The target is a zinc ribbon domain-containing protein from Pseudomonadota.

Target sequence: MMERCPVCRARFKQDPVCSRCGADLSSLLAIETEAAALERQAVVLLGVGQWIEARQAADRALALQHSPLALAVREFARRELLDRETGLIERLLQ

Starting nanobody, numbered sequentially along the chain: QVQLQESGGGLVQAGGSLRLSCAASGSLGSGYLAGWYRQAPGKQREFVAISIGELTDYAGSVKGRFTISRDNAKNTVYLQMNSLEPEDTAVYYCNVGFRGRAYWGQGTQVTVSA

The predicted pose of the binder on its target:
Amino acid sequence: MMERCPVCRARFKQDPVCSRCGADLSSLLAIETEAAALERQAVVLLGVGQWIEARQAADRALALQHSPLALAVREFARRELLDRETGLIERLLQ
Amino acid sequence: QVQLQESGGGLVQAGGSLRLSCAASGSLGSGYLAGWYRQAPGKQREFVAISIGELTDYAGSVKGRFTISRDNAKNTVYLQMNSLEPEDTAVYYCNVGFRGRAYWGQGTQVTVSA
Repeated sequence: MMERCPVCRARFKQDPVCSRCGADLSSLLAIETEAAALERQAVVLLGVGQWIEARQAADRALALQHSPLALAVREFARRELLDRETGLIERLLQ
Repeated sequence: QVQLQESGGGLVQAGGSLRLSCAASGSLGSGYLAGWYRQAPGKQREFVAISIGELTDYAGSVKGRFTISRDNAKNTVYLQMNSLEPEDTAVYYCNVGFRGRAYWGQGTQVTVSA
């Protein structure tokens, strides 16, 4: 998350135009905002056990910017889906 | 099947601290997801904190004040809450993602008075 204006280093206030130097940050802010929203969505979905949806949201977040958290969500969801699939197969083979 | 039991809630003055605990009924090992959520009266449940492996993340409103941690030997997840504000008043729920399933506790009330 951007903490300071990349032009003048003033503390960033989540404004598309820097209040100190007037730089237009709207495109950068929009990308960061969308990526953060998708990452949050992925975390919430993972926590409630919606593994497929969590993986999809994490993939979308990763398409916008690198995120170790989104990578971890994706990997955790993939592992949980594999565990569910394995358990289903074992019950069917009984 | 895993049962989760939260504890550590209560009434505290603004600026105070609480530590919530979430004890699991069985061994979770080290590969589980842990999280904390909260629901204030009249509002939707909201994300507070998550721990996935060695990564943690927090809601913006609690970052820097709250810390999620876990003790895998005790199968217990913690939420350390410092610099509490009246807006932190809510029922706090822990959850765990483990072996293809998500589990939730029954919640513990935290009330922060001015």

All structures and changes in binding described here come from prediction, not from measurement.

The first trial, N95Y in the nanobody's CDR3, is predicted to impair binding. Asn95 rests against the target's Gly47 and hydrogen-bonds to its backbone, whereas the tyrosine variant cannot be placed on the target with confidence. A small polar side chain can approach an exposed backbone closely, and a bulky ring may not fit. Asn95 stays.

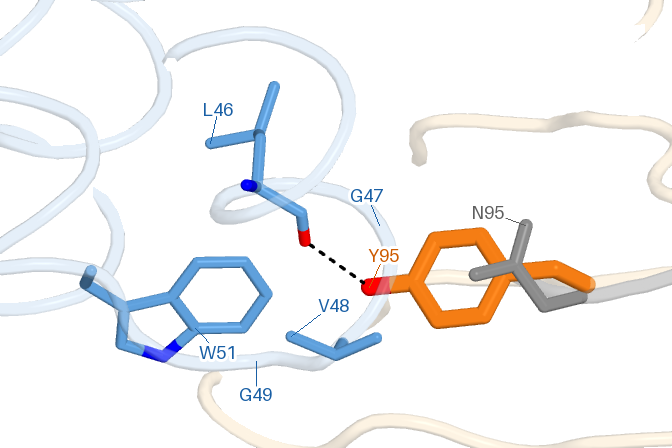
N95Y near target Leu46, Gly47, Val48 and Trp51, with the old side chain gray, the new one orange and target residues blue. Dashes in these pictures mark polar contacts in a single prediction; the description keeps to bonds found in a majority of the models.

R101K, also in CDR3, leaves the modelled interaction about the same. Arginine and lysine both merely graze the target's Trp51 and Glu80. Exchanging one long, positive side chain for another probably matters little at the fringe of the interface, and the mutation is not kept.

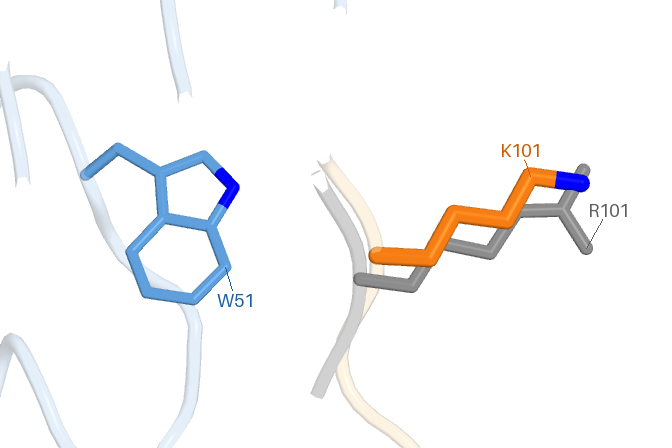
R101K beside target Trp51.

With L55E in CDR2, the modelled interaction gets stronger. Leu55 touches the target's Pro68, while glutamate extends across Pro68, Leu69 and Ala72. No salt bridge appears, so the gain may come from the carbon stem lying along the helix while the charged tip stays in water. Although the nanobody's Trp104 loses contact with target Val48, this design becomes the running best.

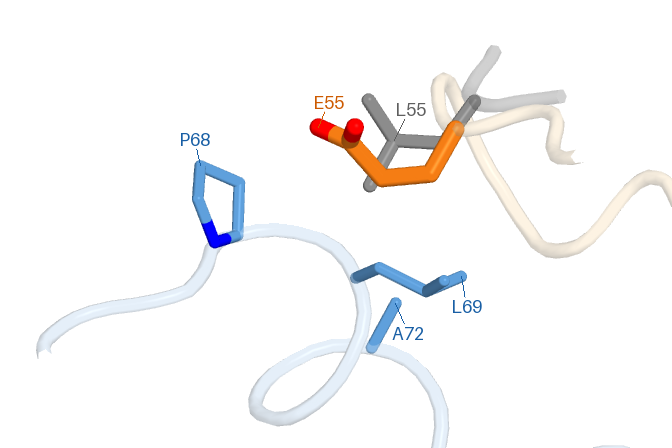
L55E with target Pro68, Leu69 and Ala72.

G31N in CDR1 makes no appreciable difference to the ranking. The backbone of Gly31 hydrogen-bonds to the target's Arg79. Asparagine gives up that bond and only brushes Phe76 and Arg79, suggesting that the bond is dispensable. Glycine is retained.

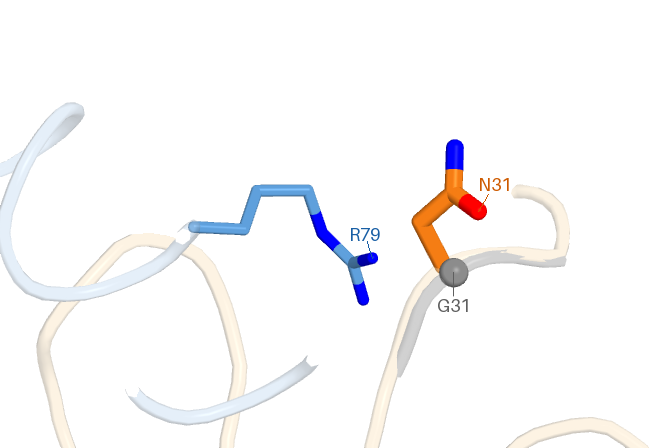
G31N next to target Arg79.

The CDR2 mutation I52V is expected to enhance affinity. Ile52 sits against a hydrophobic patch formed by the target's Leu46, Ala72, Val73 and Phe76. Valine, one carbon smaller, keeps these contacts except for Val73, and the nanobody's Arg99 loses its backbone hydrogen bond to target Glu80. These losses do not explain the gain, though the smaller residue may settle more comfortably. Val52 joins Glu55 in the running best.

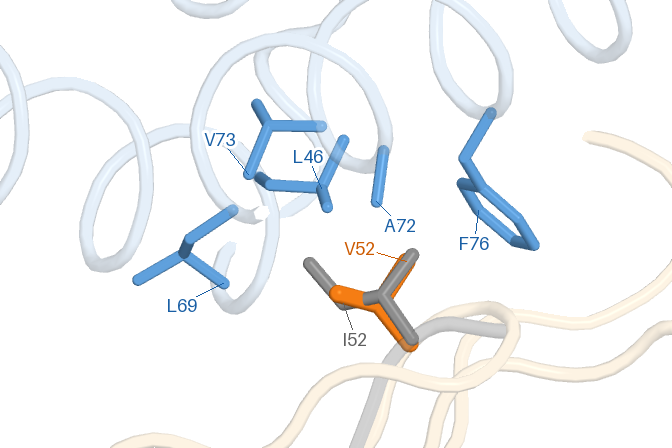
I52V among target Leu46, Leu69, Ala72, Val73 and Phe76.

Next door, G53L ranks about level with the running best. Gly53 has no consistent contact with the target, while leucine reaches Ala72 and Glu75. The added packing may be offset by placing a greasy group beside a charge, or by losing glycine's flexibility. The mutation is set aside.

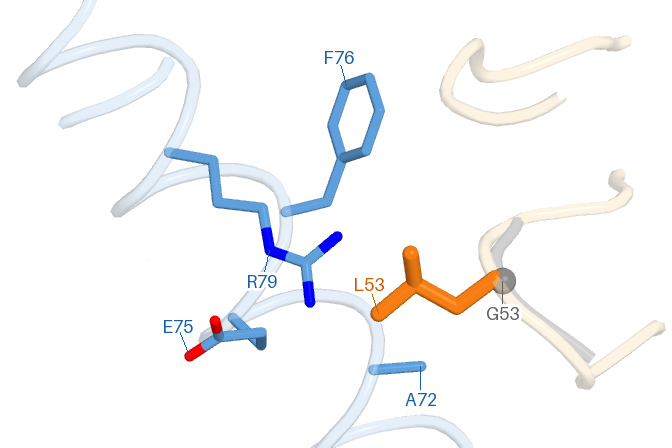
G53L near target Ala72, Glu75, Phe76 and Arg79.

D57Y, again in CDR2, is strongly disfavored by the calculation. Asp57 forms a salt bridge with the target's Arg40 and lies against Leu69, and with tyrosine there is no reliable binding arrangement. The lost charge pair is a likely cause, although the ring's bulk could also contribute. Aspartate stays.

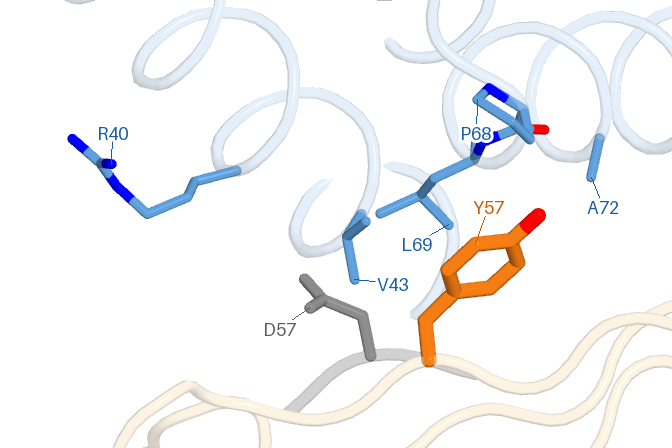
D57Y with target Arg40, Val43, Pro68, Leu69 and Ala72.

In CDR3, R99Y is expected to reduce affinity. Arg99 now makes only glancing contact with the target's Glu80, whereas tyrosine restores a backbone hydrogen bond to it. The contacts alone do not account for the decline, but arginine may offer a loose attraction to this acidic stretch that a neutral ring cannot. Arg99 is kept.

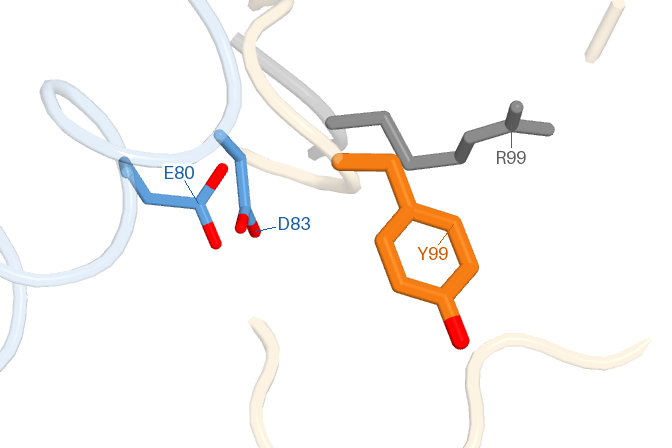
R99Y near target Glu80 and Asp83.

The CDR1 mutation L33I ranks far lower than the running best. Both leucine and isoleucine contact the target's Leu46 and Phe76, so the partners give no explanation. Isoleucine branches closer to the backbone, which may spoil the fit or disturb the loop. Even a swap between isomers can be costly, and this one is rejected.

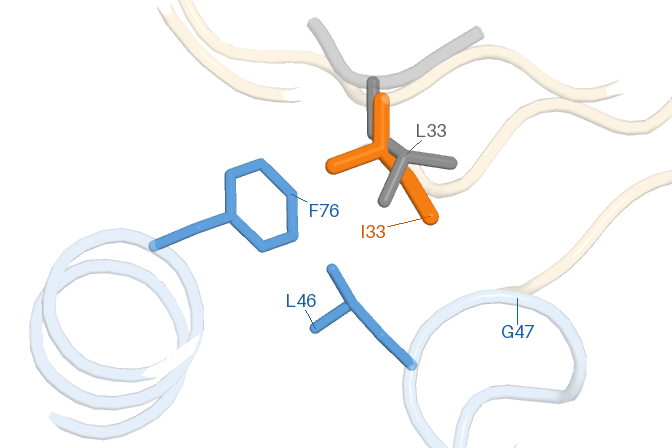
L33I facing target Leu46, Gly47 and Phe76.

With the neighboring Y32L, the modelled interaction gets weaker. Tyr32 only skims the target's Phe76, and leucine makes no lasting contact. Elsewhere, the nanobody's Tyr37 picks up target Gly47 as Asn95 stops packing against it, and Val52 reaches target Val73. These shifts suggest that Tyr32 helps position its surroundings, and it remains in place.

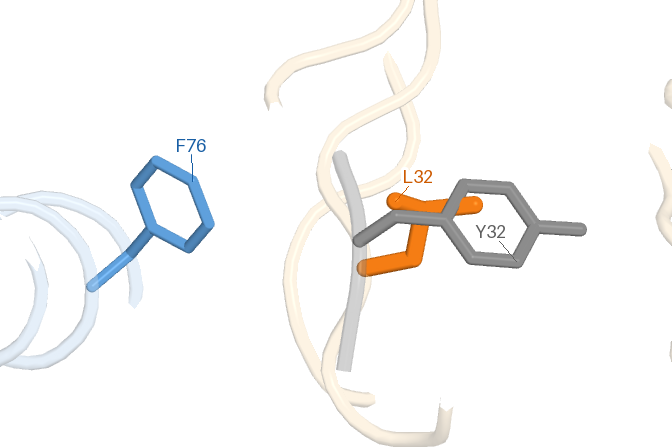
Y32L beside target Phe76.

G31Y is predicted to impair binding severely. Tyrosine trades the backbone hydrogen bond between Gly31 and the target's Arg79 for packing against Phe76 and Arg79. Since asparagine loses the same bond without penalty, the likelier problem is accommodating a large ring. The running best is unchanged.

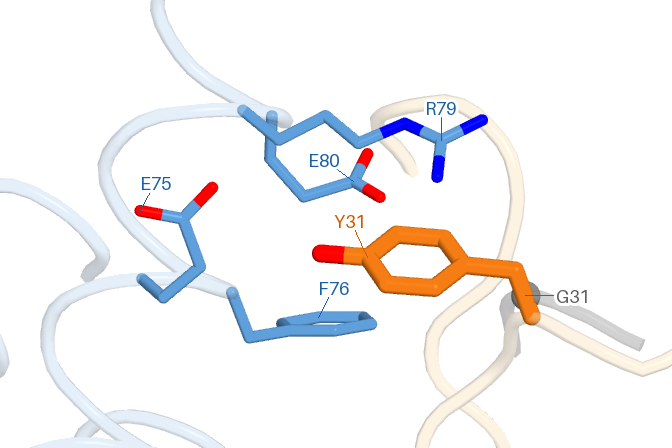
G31Y with target Glu75, Phe76, Arg79 and Glu80.

At the same position, G31A has essentially no effect on predicted affinity. Alanine also loses the bond to the target's Arg79, touching it and Phe76 only lightly, while the nanobody's Leu33 gains contact with target Trp51. This supports the idea that position 31 tolerates small residues. With no gain, glycine stays.

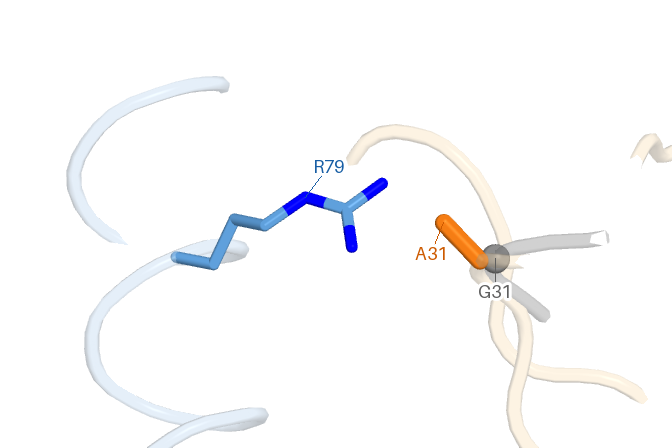
G31A next to target Arg79.

Back in CDR3, N95G is disfavored by the calculation. Glycine abandons both the packing and the hydrogen bond that Asn95 makes with target Gly47. The nanobody's Tyr37 now meets Gly47 and its Arg99 regains the bond to Glu80, but its Phe47 loses target Val44. As both enlarging and removing this side chain rank lower, asparagine's size and polarity appear well suited, and it is retained.

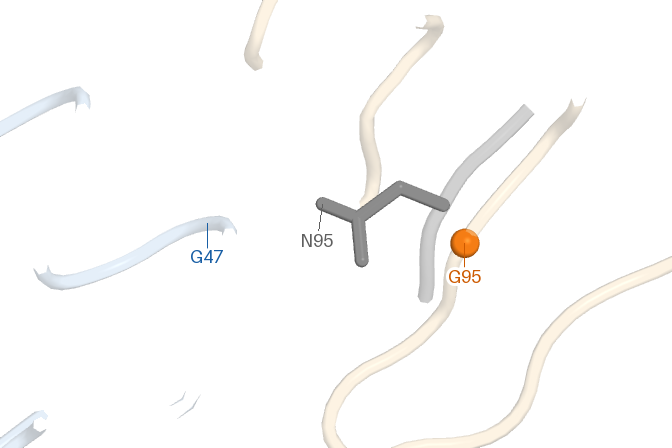
N95G opposite target Gly47.

I50H in CDR2 is expected to reduce affinity sharply. Ile50 rests on the target's Val43, while the histidine variant yields no dependable placement. A flat, polar ring is probably a poor match for a hydrophobic spot with nothing to satisfy its nitrogens. Isoleucine stays.

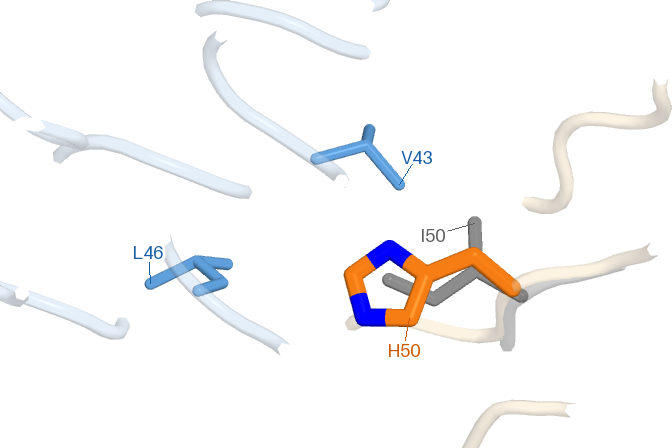
I50H near target Val43 and Leu46.

E55L, which restores the original residue, makes the modelled interaction much weaker. Leucine keeps the target's Pro68 and Ala72 but loses Leu69, and the nanobody's Val52 slips away from target Leu46. The preference for glutamate thus holds with valine at position 52, and reaching Leu69 may be part of the reason. Glu55 is kept.

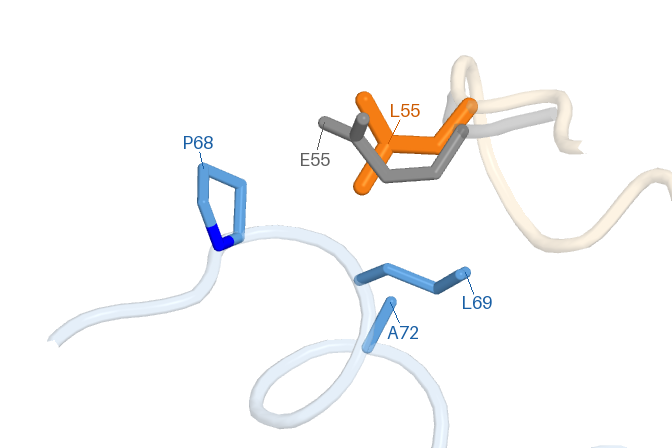
E55L with target Pro68, Leu69 and Ala72.

L33F in CDR1 is predicted to improve binding. Phenylalanine preserves leucine's contacts with the target's Leu46 and Phe76 and adds Gly47 and Trp51. Its broad ring plausibly covers this aromatic-rich patch more fully and, like leucine, it lacks isoleucine's early branch. The mutation is carried forward, even though the nanobody's Phe47 loses target Val44 and its Val52 loses target Leu46.

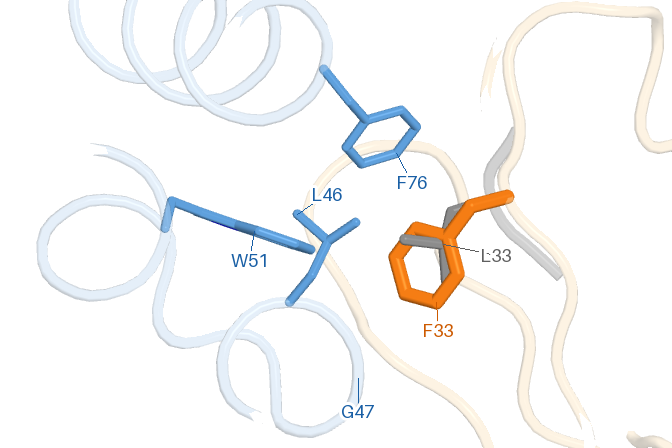
L33F among target Leu46, Gly47, Trp51 and Phe76.

The best design overall combines L33F, I52V and L55E. It ranks far higher than the starting nanobody, and its interface is predicted with moderate confidence.

Final sequence: QVQLQESGGGLVQAGGSLRLSCAASGSLGSGYFAGWYRQAPGKQREFVAISVGEETDYAGSVKGRFTISRDNAKNTVYLQMNSLEPEDTAVYYCNVGFRGRAYWGQGTQVTVSA

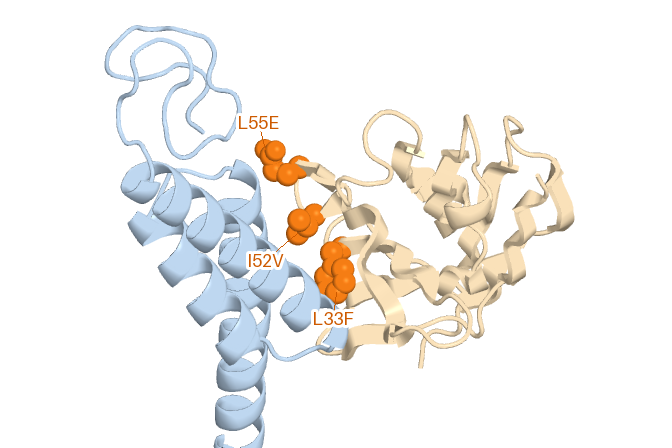
The final complex, with the target pale blue, the nanobody pale orange and side chains that differ from the start shown as orange spheres.

Against this largely helical, hydrophobic face of the target, the predictions favor closely fitted nonpolar side chains. Nanobody position 33 does best with an aromatic ring spanning target Leu46, Gly47, Trp51 and Phe76. Position 52 prefers a compact valine against Ala72 and Phe76, and position 50 a hydrophobic residue on Val43. The nanobody's Phe47, on target Arg40 and Val43, and Ala102, on target Val48, also contribute packing but were not varied.

Among polar residues, the calculation favors Glu55 along target Pro68, Leu69 and Ala72, and Asn95 at the backbone of target Gly47. It also favors Asp57 paired with target Arg40, despite the like charge of target Glu39 nearby. Backbone hydrogen bonds from the nanobody's Tyr58 to Arg40 and Gly100 to Glu80 complete the modelled interface.

The predictions argue against tyrosine at nanobody positions 31, 57, 95 and 99, glycine at 95, isoleucine at 33, histidine at 50, and leucine at 32 or 55. Small residues at 31, leucine at 53 and lysine at 101 are tolerated without benefit. Extra contact alone is a poor guide here, and what the predictions favor is a side chain whose shape and polarity match its own patch of the target.